Engineer: The target is a tetratricopeptide repeat protein from Desulfovibrio: MASDGDDGRPAVAPGPSASRLPPELAARLEALEAAVRTTPDSAGDWAELGNLLFDAGRVRESIHAYERSLALAPGNADVLTDLGIMYREDKAPQKAVECFRKALAADPRHENALFNVGVVLYTDLGRRDEAVAAWRRLLGVNPHARAPDGRAVAEMVRRLEEPLRRQ

The starting nanobody, numbered sequentially rather than by an antibody scheme, is: QVQLQESGGGLVQAGGSLRLSCAVSGISLSLFRVYWYRQAPGKQRELVAIIYRFGYIFYADSAKGRFTISRDNTKNTVYLQMDNLKPEDTAVYYCNAANMDFSYWGQGTQVTVSS

Backbone model:
């Protein structure tokens, strides 16, 4: 059963490319952890810590660090976007959408936020029309936008909006 | 489909400068972090620099103070400005665009630094 044992179930991790940091980044991560314990008032330090934790695959710790950064400096669209990605990884897709929408309020042309809010709306929440609307906004910013797997966003939108094929 | 194309390598005397470019097609670079790696003959590939989507930058010790990574999302391109080059910087330089799910590599560009 895919859902049995919620309390004790093994974590399903993404591929191994995100699980190991270069030694210099691992040392920087440790230094930032110490710095925020001693001097917790730097939004920049919290954001950098969040970035390194993101790359290390330490999802919940990354969320905490980004939230501390945003409490000190609200409205950073890049931090909000990466927080939204981490909420999605933590199986909180509605919180992810909230973060992306805040990012877009701060920067309406933020391509990463537009792409990712569409992904979460479509894939995780089944809100197809809203996902298409987000990707149409992305195409207004960048008509050549492509998904990470190389699919053209324009083609993704076209297929989802066309109920029938034409000859 | 997805292509990363490095350019700007070449032969340069010690103390000189080169600017490498990584032109990306088939994906939107704004969705990825980008690494520069290098590999000298007979050695393991080593990290040179990283630029994240949001501007955080990391330099390996060998590059710090001499190399500058930058990103232009409107041109879908990442750059590596290499100053005060040393013979030890001689290598093939590769760019890598990655996120949690995908990793794409270029073919590399040769940098040769003569004494």

How does it sit?

Analyst: Every structure and outcome here is computed, and none is measured. The binder's CDR1 and CDR3 gather around the target's loop at Pro148, while CDR2 lies against helices bearing the acidic Glu48, Asp55, Asp78 and Asp82. Each replacement is made in the reference, meaning the best design so far.

Engineer: In CDR2, Tyr56 packs against and hydrogen-bonds to the target's Glu48. How does Y56N affect recognition?

Analyst: Predicted recognition improves, making this the reference. Asn56 only grazes the target's Asn51, so the contacts don't explain the gain. A smaller polar side chain may simply fit more easily.

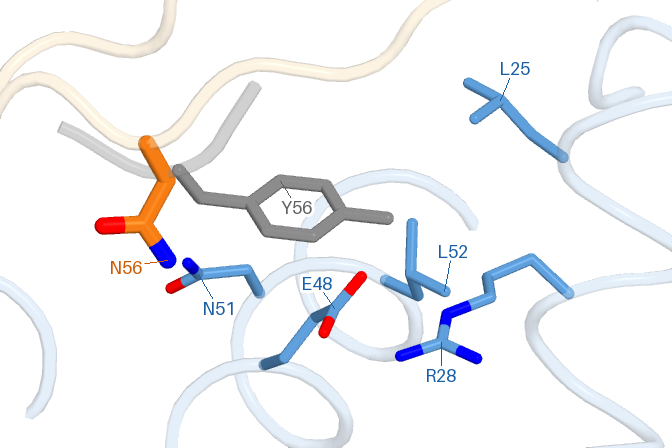
Y56N near the target's Glu48 and Asn51, with the old side chain gray, the new one orange and target residues blue. Throughout, dashed lines are the polar contacts of just the one model drawn; some don't hold up in repeat predictions, and the text doesn't count them.

Engineer: CDR1's Ile27 rests on the target's Pro148. Does I27Q bind more tightly than the reference?

Analyst: No, it is predicted to bind far less tightly, and no reliable pose emerges. The proline ring probably needs a hydrophobic partner, which glutamine's amide is not.

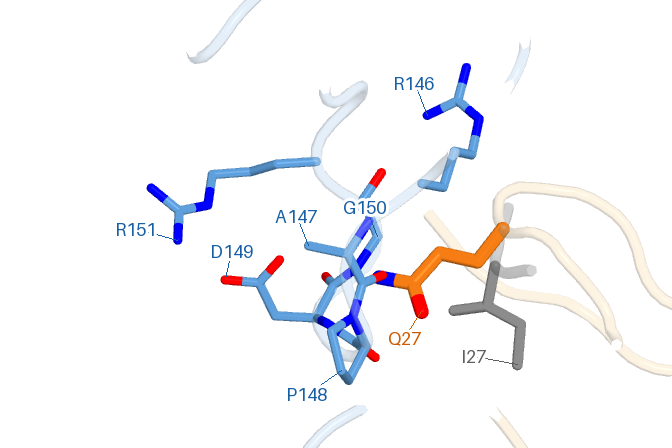
I27Q laid onto the earlier design's pose, near the target's Pro148 and Asp149.

Engineer: Next door, Ser28 hydrogen-bonds to the backbone of the target's Arg146. What's the outcome of S28T?

Analyst: No meaningful predicted shift, so serine stays. Threonine keeps the bond, presumably through its own hydroxyl, and the binder's Tyr52 gains contact with the target's Asn51.

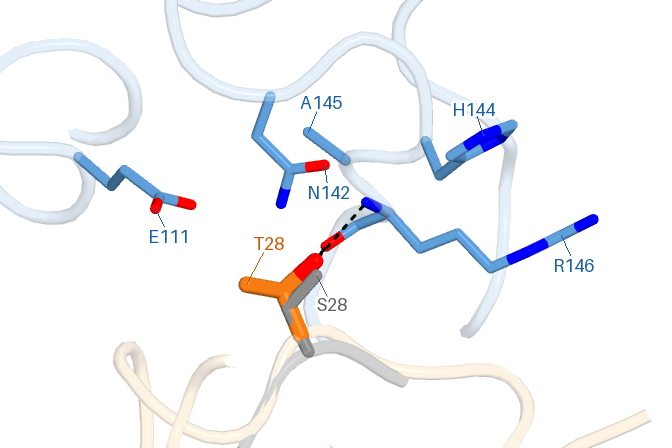
S28T beside the target's Ala145 and Arg146.

Engineer: CDR3's Phe102 lies against the target's Pro148 and Asp149. Is F102Y worth synthesizing for tighter binding?

Analyst: Probably not; predicted binding looks unchanged. Tyrosine covers the same two residues, suggesting that the ring does the work and the hydroxyl adds little.

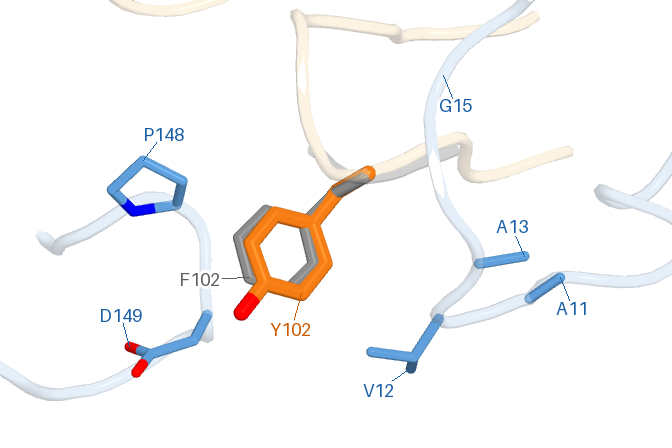
F102Y with the target's Pro148 and Asp149.

Engineer: Asp101, also in CDR3, has no lasting contact with the target. Suppose D101L were introduced?

Analyst: Predicted binding weakens greatly. Leucine finds no steady partner either, and the binder's Tyr52 gains contact with the target's Asn51, so the contacts don't explain the loss. Perhaps a polar residue here helps shape CDR3.

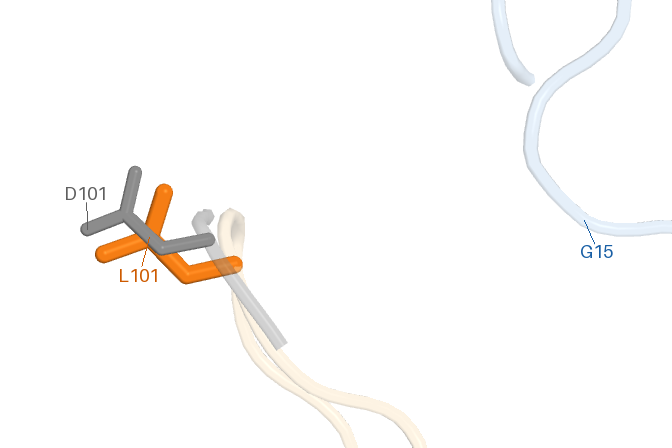
D101L near the target's Gly15.

Engineer: And how does D101N, at that same unengaged aspartate, affect recognition?

Analyst: It looks essentially the same in the prediction, so aspartate stays. Asn101 brushes the target's Glu89. Elsewhere, the binder's Arg33 bonds to the backbone of the target's Asn51, Tyr52 packs against that residue, and Tyr35 bonds to the target's Asp55. Taken with leucine, this suggests that polarity or shape matters more here than charge.

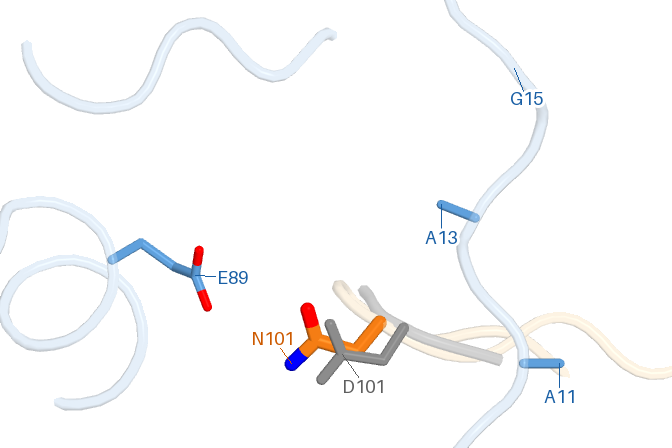
D101N near the target's Gly15 and Glu89.

Engineer: CDR1's Ser30 just skims the target's Glu111 and Asn112. Does S30H bind more tightly?

Analyst: No, less tightly by prediction. Histidine packs against and hydrogen-bonds to Glu111, but the binder's Leu31 loses the target's Phe115 and Ala147. The new bond may not repay that lost hydrophobic packing.

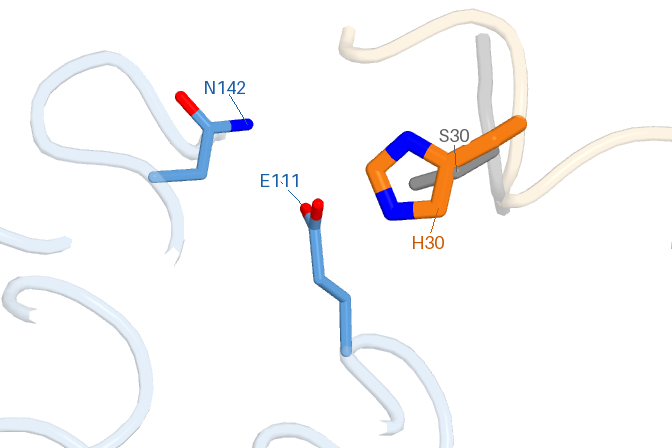
S30H with the target's Glu111 and Asn142.

Engineer: Ala98 in CDR3 makes no consistent target contact. What comes of A98E?

Analyst: A large reduction in predicted binding, with no trustworthy pose. A longer, charged side chain might crowd CDR3 or be repelled by this acidic surface.

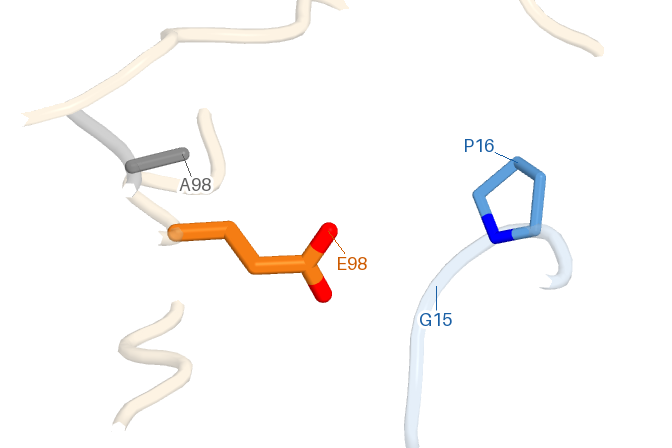
A98E near the target's Gly15 and Pro16.

Engineer: Tyr104 in CDR3 hydrogen-bonds to the backbone of the target's Pro148. Is Y104F worth making?

Analyst: No, it is expected to bind far worse, and its placement is uncertain. Phenylalanine lacks only the hydroxyl, which points to that bond as an anchor.

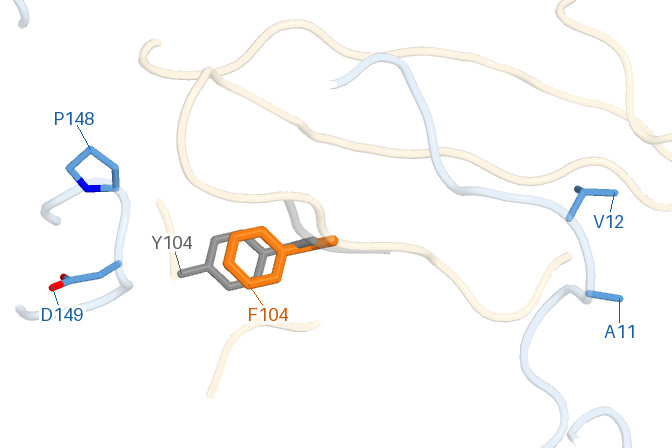
Y104F beside the target's Pro148 and Asp149.

Engineer: Suppose that same backbone-bonding tyrosine were changed by Y104W?

Analyst: Binding would probably weaken sharply, again without a dependable pose. Tryptophan can donate a hydrogen bond, but from a different place on a bulkier ring, so tyrosine's geometry seems to matter.

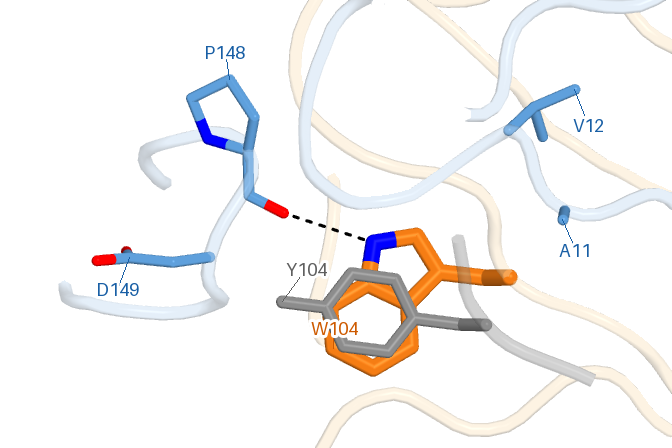
Y104W with the target's Val12, Pro148 and Asp149.

Engineer: Back at Ser28, which bonds to the backbone of the target's Arg146, what does S28D do to recognition?

Analyst: Predicted recognition suffers badly, and no convincing pose appears. Unlike serine and threonine, aspartate has no hydroxyl to donate a bond, and its charge may sit poorly near the target's Glu111.

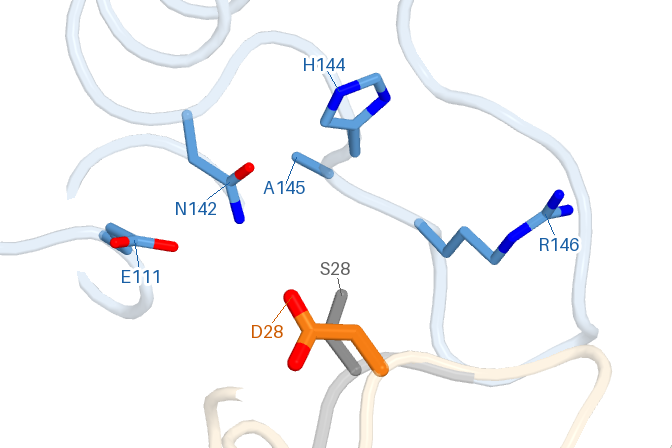
S28D near the target's Glu111 and Arg146.

Engineer: CDR2's Arg53 forms a salt bridge with the target's Asp82. Does R53N bind more tightly?

Analyst: Yes, more tightly in the prediction, and it becomes the reference, carrying Y56N along. Asn53 only lightly touches the target's Asp78 and Asn112. However, the binder's Arg33 now bridges to Asp82 and bonds to the backbone of the target's Asn51, which the binder's Tyr52 also contacts. Removing one long arginine may let its neighbours settle better.

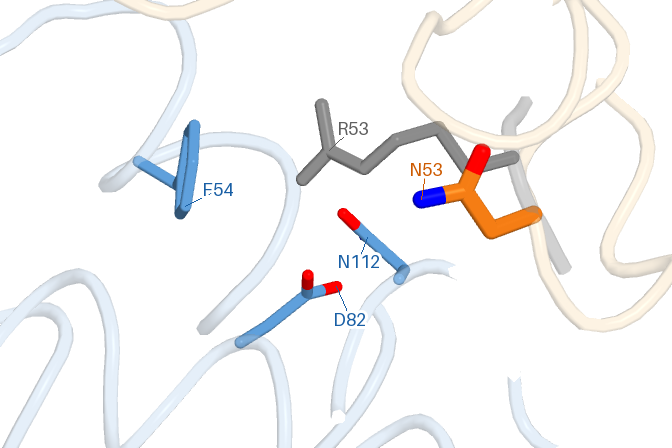
R53N with the target's Phe54, Asp82 and Asn112.

Engineer: In this reference, Ser30 packs against and hydrogen-bonds to the target's Glu111. What's the outcome of S30I?

Analyst: No real predicted shift, so serine remains. Isoleucine keeps the packing without the bond. As histidine also suggested, bonding to Glu111 seems to count for little.

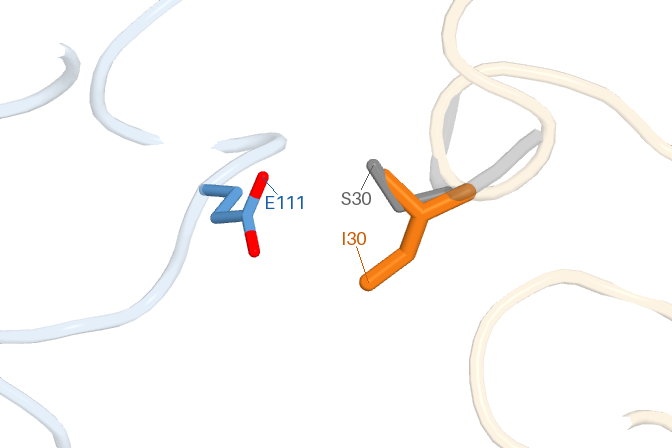
S30I beside the target's Glu111.

Engineer: Is S28G worth synthesizing, given serine's bond to the backbone of the target's Arg146?

Analyst: No, it is predicted to bind worse. Glycine makes no stable contact, and the binder's Ser30 loses its bond to the target's Glu111. With threonine tolerated and aspartate not, a small hydroxyl side chain appears to hold this loop in place.

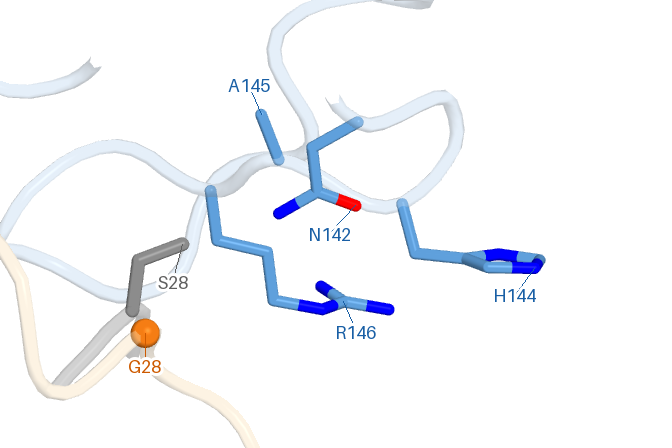
S28G near the target's His144 and Arg146.

Engineer: The binder's Phe54, in CDR2, leans on the target's Asp78. Suppose F54N were introduced?

Analyst: Binding would likely improve, and this becomes the reference. Asn54 keeps the Asp78 contact and adds a hydrogen bond to the target's Asn51. An amide plausibly suits this polar patch better than a hydrophobic ring. The gain comes although the binder's Ser30 loses its Glu111 bond and Arg33 its links to Asp82 and the Asn51 backbone, so those appear dispensable.

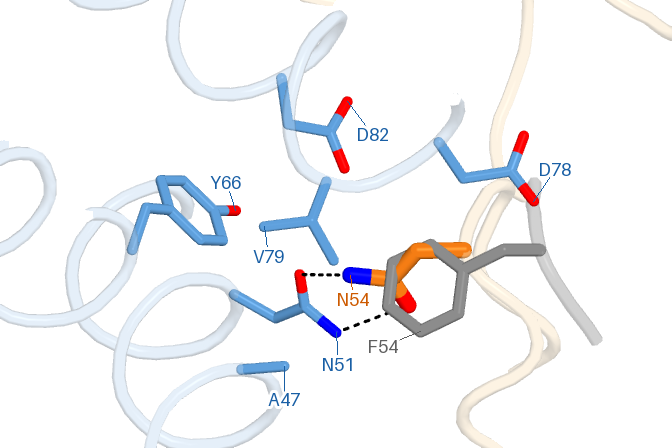
F54N among the target's Asn51, Asp78 and Asp82.

Engineer: Which design is best overall?

Analyst: R53N+F54N+Y56N, predicted to bind far better than the start, with a confidently modelled interface: QVQLQESGGGLVQAGGSLRLSCAVSGISLSLFRVYWYRQAPGKQRELVAIIYNNGNIFYADSAKGRFTISRDNTKNTVYLQMDNLKPEDTAVYYCNAANMDFSYWGQGTQVTVSS

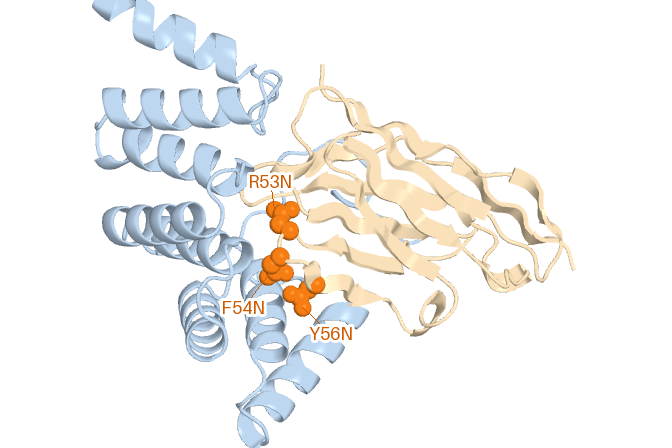
The final complex, with the target pale blue, the binder pale orange and side chains that differ from the start as orange spheres.

Engineer: So what does this target want from a binder?

Analyst: Around the target's Pro148 loop, the predictions favor a hydrophobic residue at binder position 27, serine or threonine at 28, an aromatic ring at 102 and tyrosine at 104, with Leu31 and Phe32 packing alongside. Against the polar helical face, they favor compact asparagines at 53, 54 and 56; in the final model, the last two both bond to the target's Asn51.

Other contacts are present but untested by replacement. The binder's Arg33, Tyr35 and Tyr52 engage the target's Asp55, its Leu47, Ile50 and Phe58 cover the target's Leu25, and its Met100 rests against the target's Phe54 and Met86.

The predictions argue against removing the hydroxyls at binder positions 28 and 104, and against glutamine at 27, histidine at 30, glutamate at 98 or leucine at 101, even though the last two positions make no steady contact with the target.